Researcher: What kind of surface does the binder cover on this target, a DUF1918 domain-containing protein from Actinomycetota?

Modeller: A patch of strands and adjoining loops, where charged and polar side chains lie among hydrophobic ones. Every structure and binding outcome here is computed, and nothing is measured.

Researcher: The target sequence is MLNNGIGAQPYAPEPMPKGTRVRVRNTLGSWAGGFEIVGVDHTGYRLRRVSDGVVLPMPIVATEVRKS

The starting antibody Fv is VH: QVQLVQSGAEVKKPGSSVKVSCKASGGTFSSLYISWVRQAPGQGLEWMGGISPLSGVTNYAQKFQGRVTITADESTSTAYMELSSLRSEDTAVYYCARDLPINDGRIYYYTGALDIWGQGTTVTVSS VL: QSALTQPASVSASPGQSITISCTGTSSDIGLLDYVSWYQQHPGKAPKLLIFDVKRRASGVSHRFSGSKSGNTASLTISGLQAEDEADYYCSSADDDNRIVFGTGTKVTVL

Backbone model:
Amino acid sequence: MLNNGIGAQPYAPEPMPKGTRVRVRNTLGSWAGGFEIVGVDHTGYRLRRVSDGVVLPMPIVATEVRKS
Amino acid sequence: QVQLVQSGAEVKKPGSSVKVSCKASGGTFSSLYISWVRQAPGQGLEWMGGISPLSGVTNYAQKFQGRVTITADESTSTAYMELSSLRSEDTAVYYCARDLPINDGRIYYYTGALDIWGQGTTVTVSS
Amino acid sequence: QSALTQPASVSASPGQSITISCTGTSSDIGLLDYVSWYQQHPGKAPKLLIFDVKRRASGVSHRFSGSKSGNTASLTISGLQAEDEADYYCSSADDDNRIVFGTGTKVTVL
């Protein structure tokens, strides 16, 4: 697995690429779908809601994001 | 309180088009997502599509792709649904409805929760 | 995209509980928590009862509850009353936010 130079872990998964369709866990533990990755940084994934094209104002931490 | 008021009943001939209006009042039109749902006599509900009036982005049911056009006019707070190439099986009551977004401060999404409905517009297609 | 499957009819006596099933696929009900339930009386527009699987809409009686397991969502009406006699529809959305409705269930109060 990849070592990105920050707290390396031998088997940490690679970030999902831009364009990946994903679901996001909301604050109540429910899965919301209809999102697409448009960016990634050290804080998480930047997501666009496909139904209206709006990019969410904050990145979502990777543990709250899954492939659809 | 938000209300959706639709245009009146229509009688149409096969092969023609119909355009139904849905005027929103009592709220902020640009914050809405408007869906269109139809119901043929004695039949169930069928989602046709929806629009975000702010972005203009539309979403259509595959069955209606190519025949339906959904638009919005922010200046009049009105959404429109136009169905072309009408046939007798398009006879139905056509509803517009608000799709209430969920916003938990981190994510913002639509769930298909149609909590406010227009009164319905009866469209009858006959020769 | 096929309609979600519901029983055509369910009946019970006043005071009893009923459960209406709504079966879809792993790509709609199974994948996402986008289940809603509607009540429709004759000649009226549908009324939202439940959204996000189990959340009650404003003003809806606590006698209505929702759940899901796998690809099947359920609406339970406890303490059945005469005014609950109506048609009931489930809905879900897919990952493209396209809505699909169930086939509908007529509830009869005996």
């Amino acid at each position: 697995m990849l070592n990105n130079g920050i707290g390396a872990q031998p088997y940490a998964p690679e970030p999902m690429p831009k364009g990946t369709r994903v679901r996001v866990r909301n604050t109540l533990g429910s899965w919301a779908g209809g999102f697409e990755i448009v960016g990634v940084d050290h804080t998480g994934y930047r997501l666009r809601r496909v139904s209206d094209g709006v990019v969410l104002p904050m990145p979502i931490v990777a543990t709250e994001v899954r492939k659809s | 309180q938000v209300q959706l008021v639709q245009s009146g009943a229509e009688v149409k001939k096969p092969g023609s088009s119909v355009k139904v209006s849905c005027k929103a009042s009592g709220g902020t039109f640009s914050s809405l997502y408007i869906s269109w749902v139809r119901q043929a006599p004695g039949q169930g509900l069928e989602w046709m599509g929806g629009i975000s009036p702010l972005s203009g982005v539309t979403n259509y049911a595959q069955k209606f792709q190519g025949r339906v056009t959904i638009t919005a006019d922010e200046s009049t707070s009105t959404a429109y649904m136009e169905l072309s190439s009408l046939r007798s099986e398009d006879t139905a009551v056509y509803y517009c409805a608000r799709d209430l977004p969920i916003n938990d401060g981190r994510i913002y999404y639509y769930t298909g929760a149609l909590d406010i409905w227009g009164q319905g517009t009866t469209v009858t297609v006959s020769s | 995209q096929s309609a979600l499957t519901q029983p055509a009819s369910v009946s019970a006596s006043p005071g009893q509980s009923i459960t209406i099933s709504c079966t879809g696929t792993s790509s709609d009900i199974g994948l996402l928590d986008y289940v809603s339930w509607y009540q429709q009386h004759p000649g009226k527009a549908p009324k939202l009862l439940i959204f996000d699987v189990k959340r009650r809409a404003s003003g809806v009686s606590h006698r209505f509850s929702g759940s899901k397991s796998g690809n099947t969502a359920s609406l339970t009406i406890s303490g059945l009353q005469a005014e609950d006699e109506a048609d009931y529809y489930c809905s879900s959305a897919d990952d493209d936010n396209r809505i699909v409705f169930g086939t509908g269930t007529k509830v009869t109060v005996l």

HC and LC mark the binder's heavy and light chains, each numbered sequentially. Do HC D104E, R106Y and Y109F, all in CDR-H3, reduce predicted affinity?

Modeller: No, they leave it about as is. These replacements lengthen an acid, remove a positive charge and drop a hydroxyl. Neither this design nor the start settles into a reliable binding position, so there are no contacts to compare. The start remains the incumbent, the best so far, on which each new design is built.

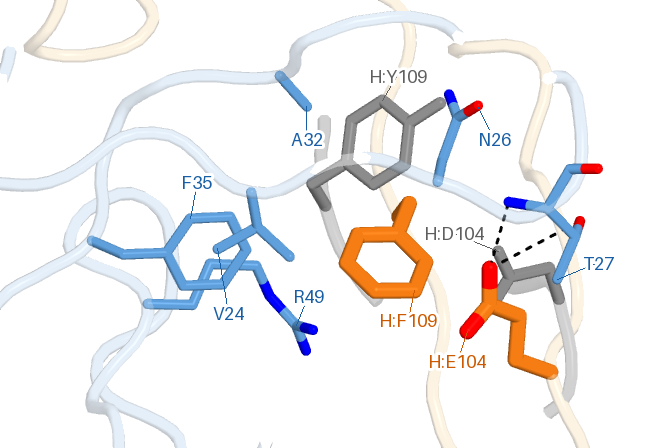
HC Y109F and D104E with target Asn26, Thr27 and Phe35, showing old side chains in gray, new ones in orange and target residues in blue. The close-ups each come from a single predicted structure, whose polar contacts are dashed; only those that persist from model to model count as bonds in the text.

Researcher: Is LC L32I in CDR-L1, with D95Q and D96F in CDR-L3, a predicted upgrade or downgrade?

Modeller: A downgrade, and we discard it. Losing neighbouring acids might matter beside a target bearing arginines, but the placement is too uncertain to tell.

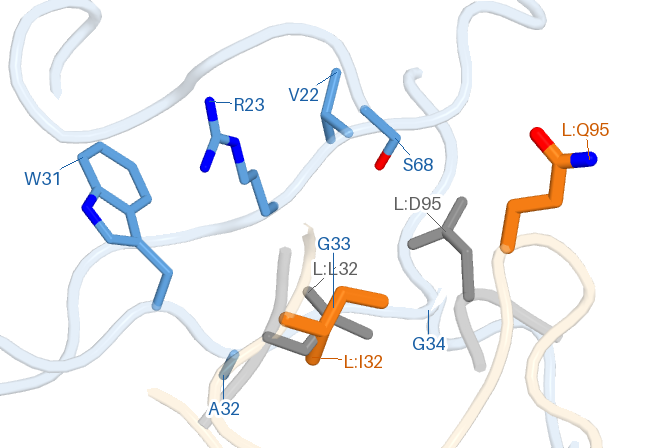
LC D95Q and L32I with target Arg23, Gly33 and Gly34.

Researcher: Are HC D104N and R106F, with LC D33Y in CDR-L1, likely to harm binding?

Modeller: Yes, likely harmful, so the start stays. Each trades a charge for an amide or a ring, though no dependable model shows which trade matters.

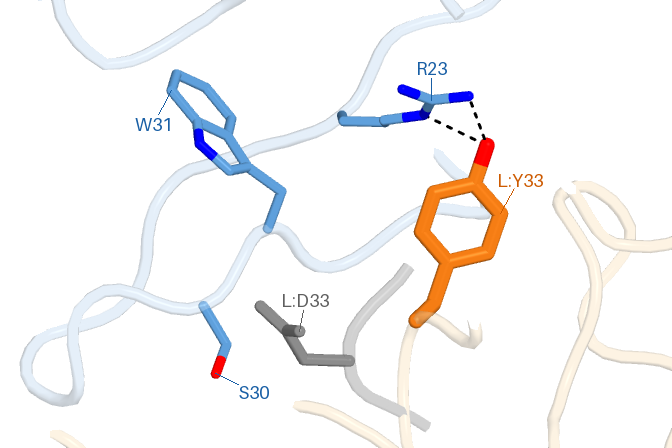
LC D33Y with target Arg23, Ser30 and Trp31.

Researcher: How would you classify HC Y110R in CDR-H3, with LC L31S in CDR-L1 and D95A: enhancing, neutral or detrimental?

Modeller: Detrimental in the prediction, and not kept. The loops lose hydrophobic bulk and become more positive. The binder's position is still unresolved, so contacts offer no explanation.

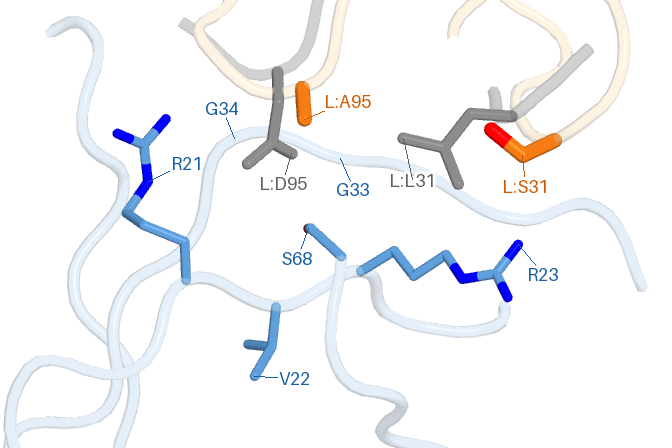
LC D95A and L31S with target Arg21, Arg23 and Ser68.

Researcher: Does HC Y108W in CDR-H3, with LC D33N and D96E, reduce the expected affinity?

Modeller: No, it stays much the same, and we keep the start. A larger ring, an amide for an acid and a longer acid are fairly conservative replacements, and the docking remains uncertain.

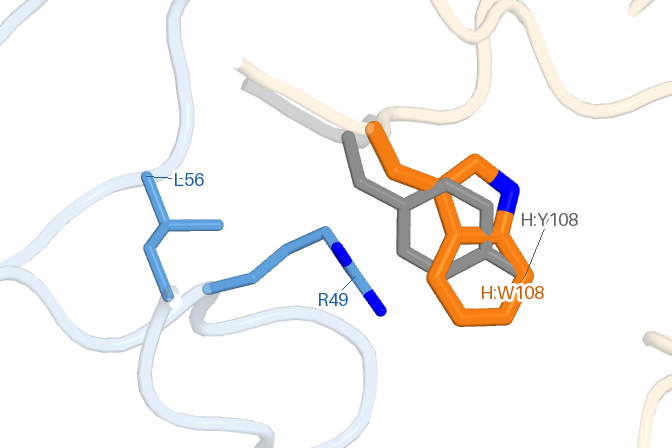
HC Y108W with target Arg49 and Leu56.

Researcher: Is HC S52T in CDR-H2, with HC Y110T and LC L32I, a modelled upgrade or downgrade?

Modeller: Neither; a sideways move that we leave behind. All introduce side chains branched near the backbone, and Y110T gives up a ring. With no credible complex, that says little about what these positions tolerate.

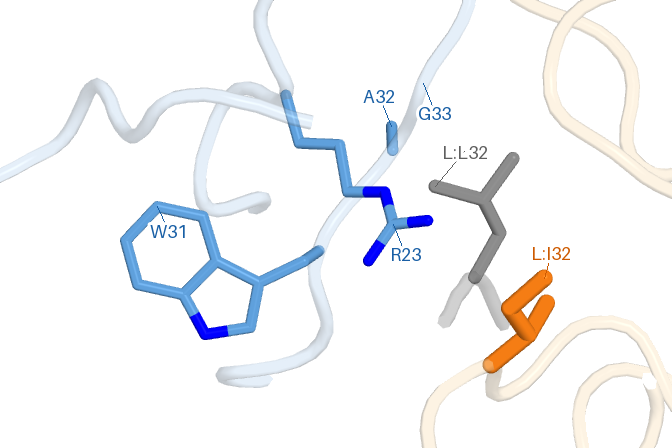
LC L32I with target Arg23, Trp31 and Gly33.

Researcher: Is HC Y109V, with LC Y34F in CDR-L1 and D96M, likely to be harmful?

Modeller: Yes, binding is predicted to suffer, so the start is still the incumbent. Each replacement removes a side chain's ability to hydrogen bond, but I have no trustworthy interface in which to trace the cost.

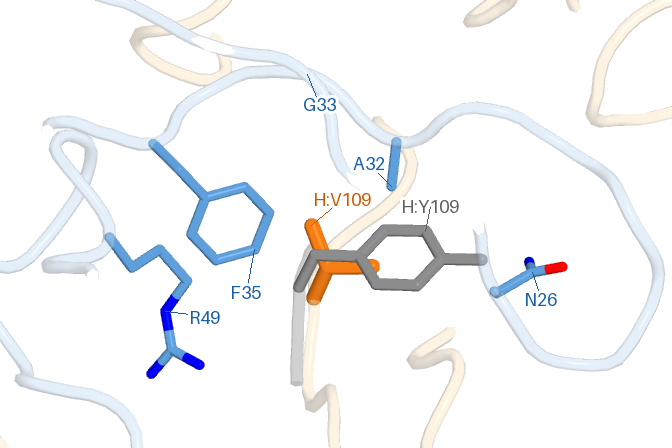
HC Y109V with target Asn26, Ala32 and Phe35.

Researcher: How do you classify HC I107F and A113G in CDR-H3, with LC L32H?

Modeller: Strongly enhancing in the prediction, and this becomes the incumbent. The binder now takes a well-defined position. HC Phe107 lies against target Val24, Arg25, Asn26, Ala32, Phe35, Leu56 and Ile60, a largely hydrophobic patch that plausibly suits a broad ring. LC His32 rests on target Gly33. HC Gly113 makes no lasting target contact, though glycine could let the loop bend differently. The replacements arrive together, so none gets sole credit.

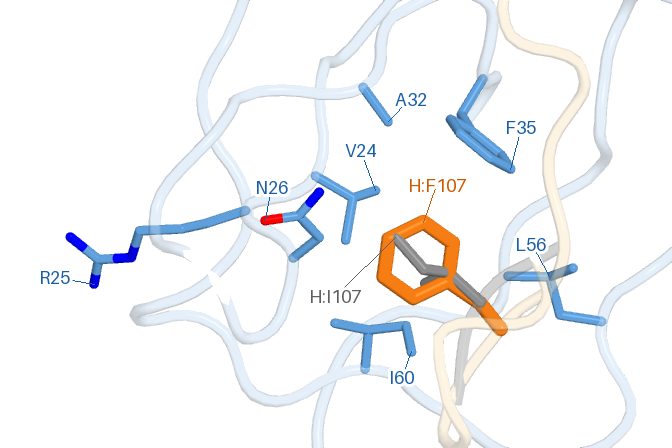
HC I107F with target Val24, Ala32, Phe35, Leu56 and Ile60.

Researcher: Do LC L31R and H32N, with R55Q in CDR-L2, reduce predicted affinity?

Modeller: Yes, they reduce it, and the incumbent stands. LC Arg31 keeps the backbone hydrogen bond to target Arg23 and the contact with Ser68, but now lies against Arg23, possibly an awkward pairing of positive charges. LC Asn32 only grazes target Trp31 and Gly33, and LC Gln55 hardly reaches target Leu28, where arginine rested. LC Asp95 also stops packing against target Arg21. Looser light-chain packing may explain the decline.

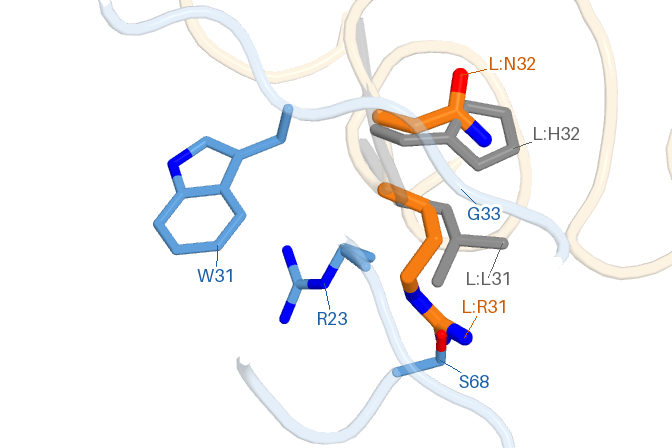
LC L31R and H32N with target Arg23, Trp31, Gly33 and Ser68.

Researcher: Are HC S55A and V57L in CDR-H2, with HC Y109R, a predicted upgrade or downgrade?

Modeller: A large downgrade, which we reject; the binder no longer docks convincingly. In the incumbent, HC Ser55 hydrogen bonds to the backbone of target Asp52, and HC Val57 touches that residue. HC Tyr109 hydrogen bonds to target Asn26 while covering Ala32 and Phe35. Alanine lacks serine's hydroxyl, and arginine seems a poor fit for that nonpolar surface, but the effects cannot be separated.

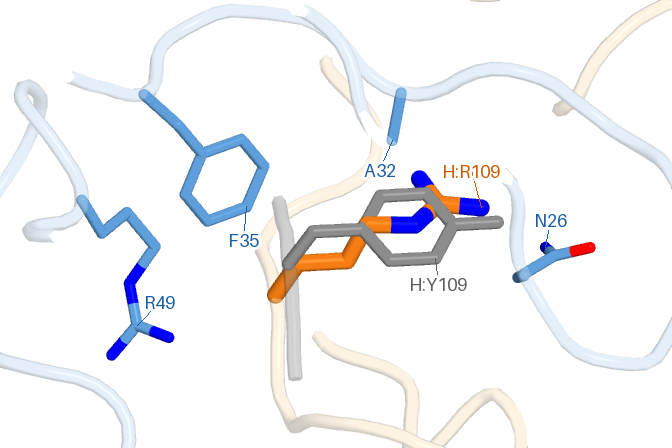
HC Y109R with target Asn26, Ala32, Phe35 and Arg49.

Researcher: Is HC Y33F in CDR-H1, with HC D104Y and LC Y34F, likely to harm binding?

Modeller: Yes, likely very harmful, and we drop it. The placement becomes unreliable again. HC Asp104 normally sits against target Asn26 and Thr27, hydrogen bonding to the threonine's side chain and backbone, a close fit that a bulky tyrosine may disrupt. The other replacements strip hydroxyls from HC Tyr33, which touches target Ser51, and LC Tyr34, which covers target Ala32 and Gly33 and hydrogen bonds to the Gly33 backbone.

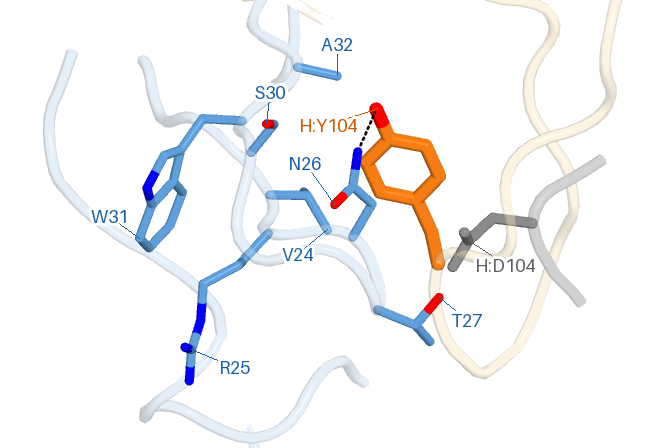
HC D104Y with target Asn26, Thr27 and Ser30.

Researcher: How do you classify HC F107L and Y108L, with LC D96R?

Modeller: Detrimental to modelled affinity, so the incumbent holds. HC Leu107 still reaches target Val24, Asn26 and Phe35, but not Arg25, Ala32, Leu56 or Ile60. HC Leu108 keeps the backbone hydrogen bond to target Arg49 without tyrosine's packing. LC Asp96 forms a salt bridge with target Arg21, whereas arginine puts a like charge there. Hydrogen bonds from HC Asp104 to the target Thr27 side chain and from LC Leu31 to target Arg23 also disappear. A less well covered patch and charge repulsion are both plausible causes.

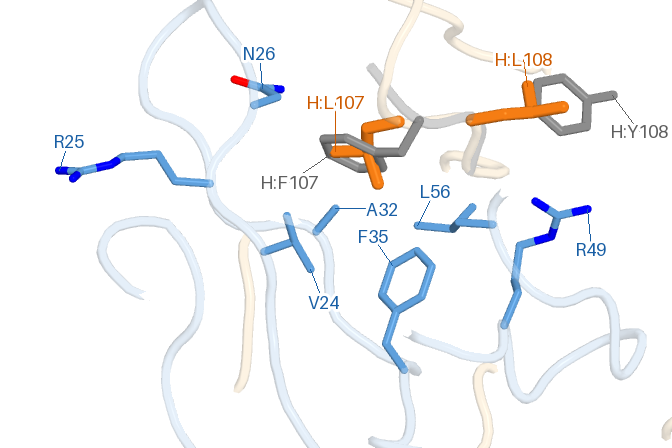
HC F107L and Y108L with target Val24, Phe35, Arg49 and Leu56.

Researcher: Does HC G113A, with LC L31D and N97D in CDR-L3, reduce predicted affinity?

Modeller: Yes, sharply, and it is set aside with no reliable docking left. G113A restores the starting alanine at a position without steady target contact. L31D puts an acid where leucine touches target Ser68 and bonds through its backbone to Arg23. N97D adds another where asparagine brushes target Gly33, Gly34 and Ser51. Crowded negative charges or a stiffer CDR-H3 could be responsible, but the contacts do not decide it.

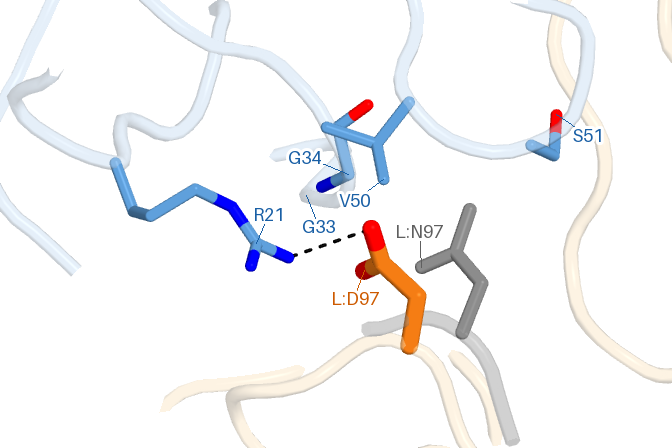
LC N97D with target Gly33, Gly34 and Ser51.

Researcher: Is HC S31N in CDR-H1, with P101L and Y108Q in CDR-H3, an expected upgrade or downgrade?

Modeller: An upgrade, and the new incumbent. HC positions 31 and 101 have no steady target contact before or after. HC Gln108 gives up tyrosine's packing on target Arg49 but keeps the backbone hydrogen bond, so the ring appears dispensable. Elsewhere, LC Asp95 gains a salt bridge to target Arg21. That may help, though how these replacements produce it is unclear.

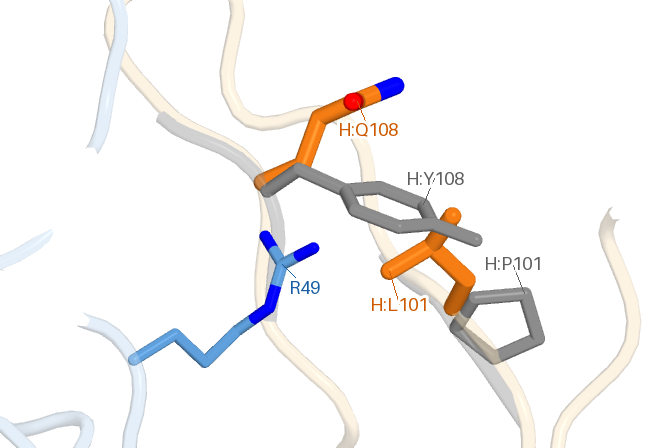
HC Y108Q and P101L with target Arg49.

Researcher: Is HC Y110L, with LC H32A and D96E, likely to be harmful?

Modeller: Yes, the predicted loss is large, and we do not keep it. HC Tyr110 lies against target Arg49 and Asp52, while leucine merely skims Ser51. LC Ala32 loses histidine's contact with target Gly33 and scarcely meets Arg23. LC Glu96 preserves the salt bridge to target Arg21, which makes the smaller side chains likelier culprits. HC Arg106 gains a salt bridge to target Glu64, but HC Ser55 loses its hydrogen bond, HC Phe107 leaves target Ile60, and LC Leu31 leaves target Ser68.

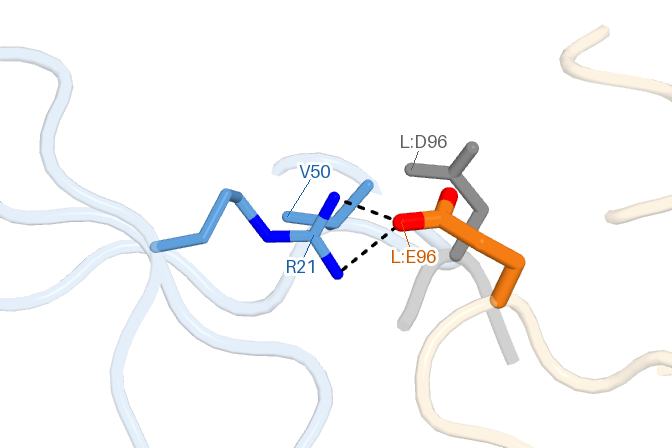
LC D96E with target Arg21 and Val50.

Researcher: How do you classify LC D28N, H32L and Y34A, all in CDR-L1?

Modeller: Enhancing, by the prediction, and it takes over as incumbent. LC Leu32, the starting residue restored, packs against target Arg23 as well as Gly33. LC Ala34 surrenders tyrosine's packing and hydrogen bond and just brushes target Trp31, so those contacts seem unnecessary here. LC position 28 stays out of steady contact. HC Arg106 gains a hydrogen bond to the target Asn26 backbone and packs against Glu64, and HC Ser55 settles against target Asp52. These gains may outweigh the losses, which include HC Phe107 on target Ile60 and LC Asp95's packing on target Arg21.

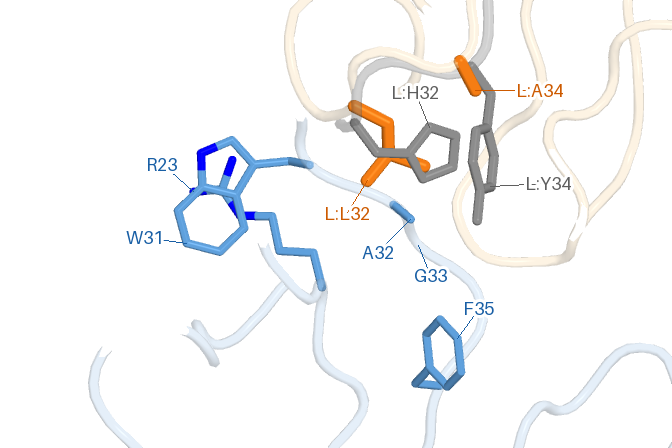
LC H32L and Y34A with target Arg23, Trp31, Ala32 and Gly33.

Researcher: Do HC R106K, Y109Q and Y110L reduce the expected affinity?

Modeller: Yes, greatly, so the incumbent stays. HC Lys106 keeps the salt bridge to target Glu64 and the hydrogen bond to the Arg25 backbone, but loses arginine's bond to the Asn26 backbone and its packing on Ile60 and Glu64. HC Gln109 still bonds to target Asn26 but leaves Phe35, and HC Leu110 lets go of target Arg49. LC Asn97 slips off target Ser51 as HC Val57 moves onto it. Preserving charge and some hydrogen bonds is apparently not enough when these broad, flat groups go.

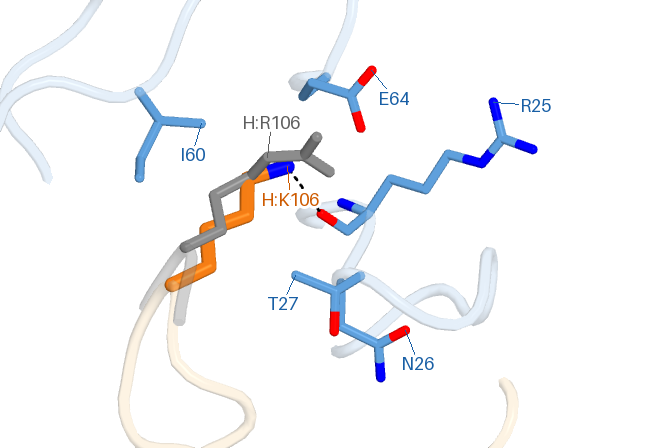
HC R106K with target Arg25, Asn26, Ile60 and Glu64.

Researcher: Which design comes out best overall?

Modeller: The one carrying HC S31N, P101L, I107F, Y108Q and A113G with LC D28N and Y34A. It has a confidently modelled interface and is predicted to bind far better than the start.

Its sequence is VH: QVQLVQSGAEVKKPGSSVKVSCKASGGTFSNLYISWVRQAPGQGLEWMGGISPLSGVTNYAQKFQGRVTITADESTSTAYMELSSLRSEDTAVYYCARDLLINDGRFQYYTGGLDIWGQGTTVTVSS VL: QSALTQPASVSASPGQSITISCTGTSSNIGLLDAVSWYQQHPGKAPKLLIFDVKRRASGVSHRFSGSKSGNTASLTISGLQAEDEADYYCSSADDDNRIVFGTGTKVTVL

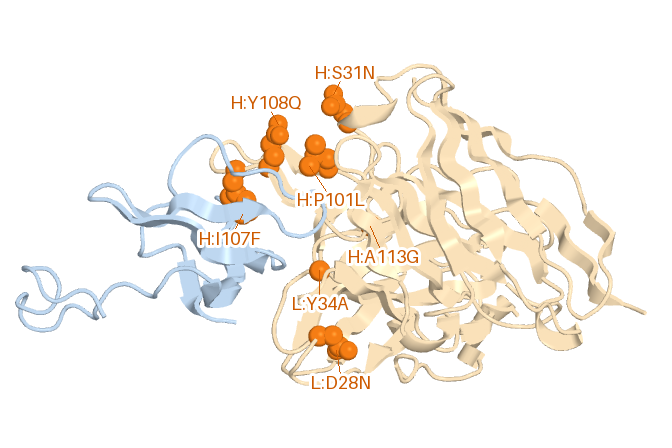
The whole final complex, with the target pale blue, the binder pale orange and side chains that differ from the start as orange spheres.

Researcher: What does this target want from a binder?

Modeller: The predictions favor an aromatic core in CDR-H3: HC Phe107 on the patch around target Val24, Phe35 and Leu56, HC Tyr109 on Asn26, Ala32 and Phe35, and HC Tyr110 against Arg49. Around it they favor polar partners, with HC Asp104 at target Thr27, HC Arg106 bridging Glu64 and the nearby backbone, and HC Ser55 at Asp52. HC position 108 bonds through its backbone and needs no ring.

On the light chain they favor acids at LC 95 and 96 facing target Arg21, leucines at LC 31 and 32 against Arg23, and LC Asp33 bonding to the Trp31 backbone. LC 34 can be small. They disfavor positive charge beside the target's arginines, bulk at HC 104 and loss of the core rings. Because every design combines replacements, each single-position preference remains an inference.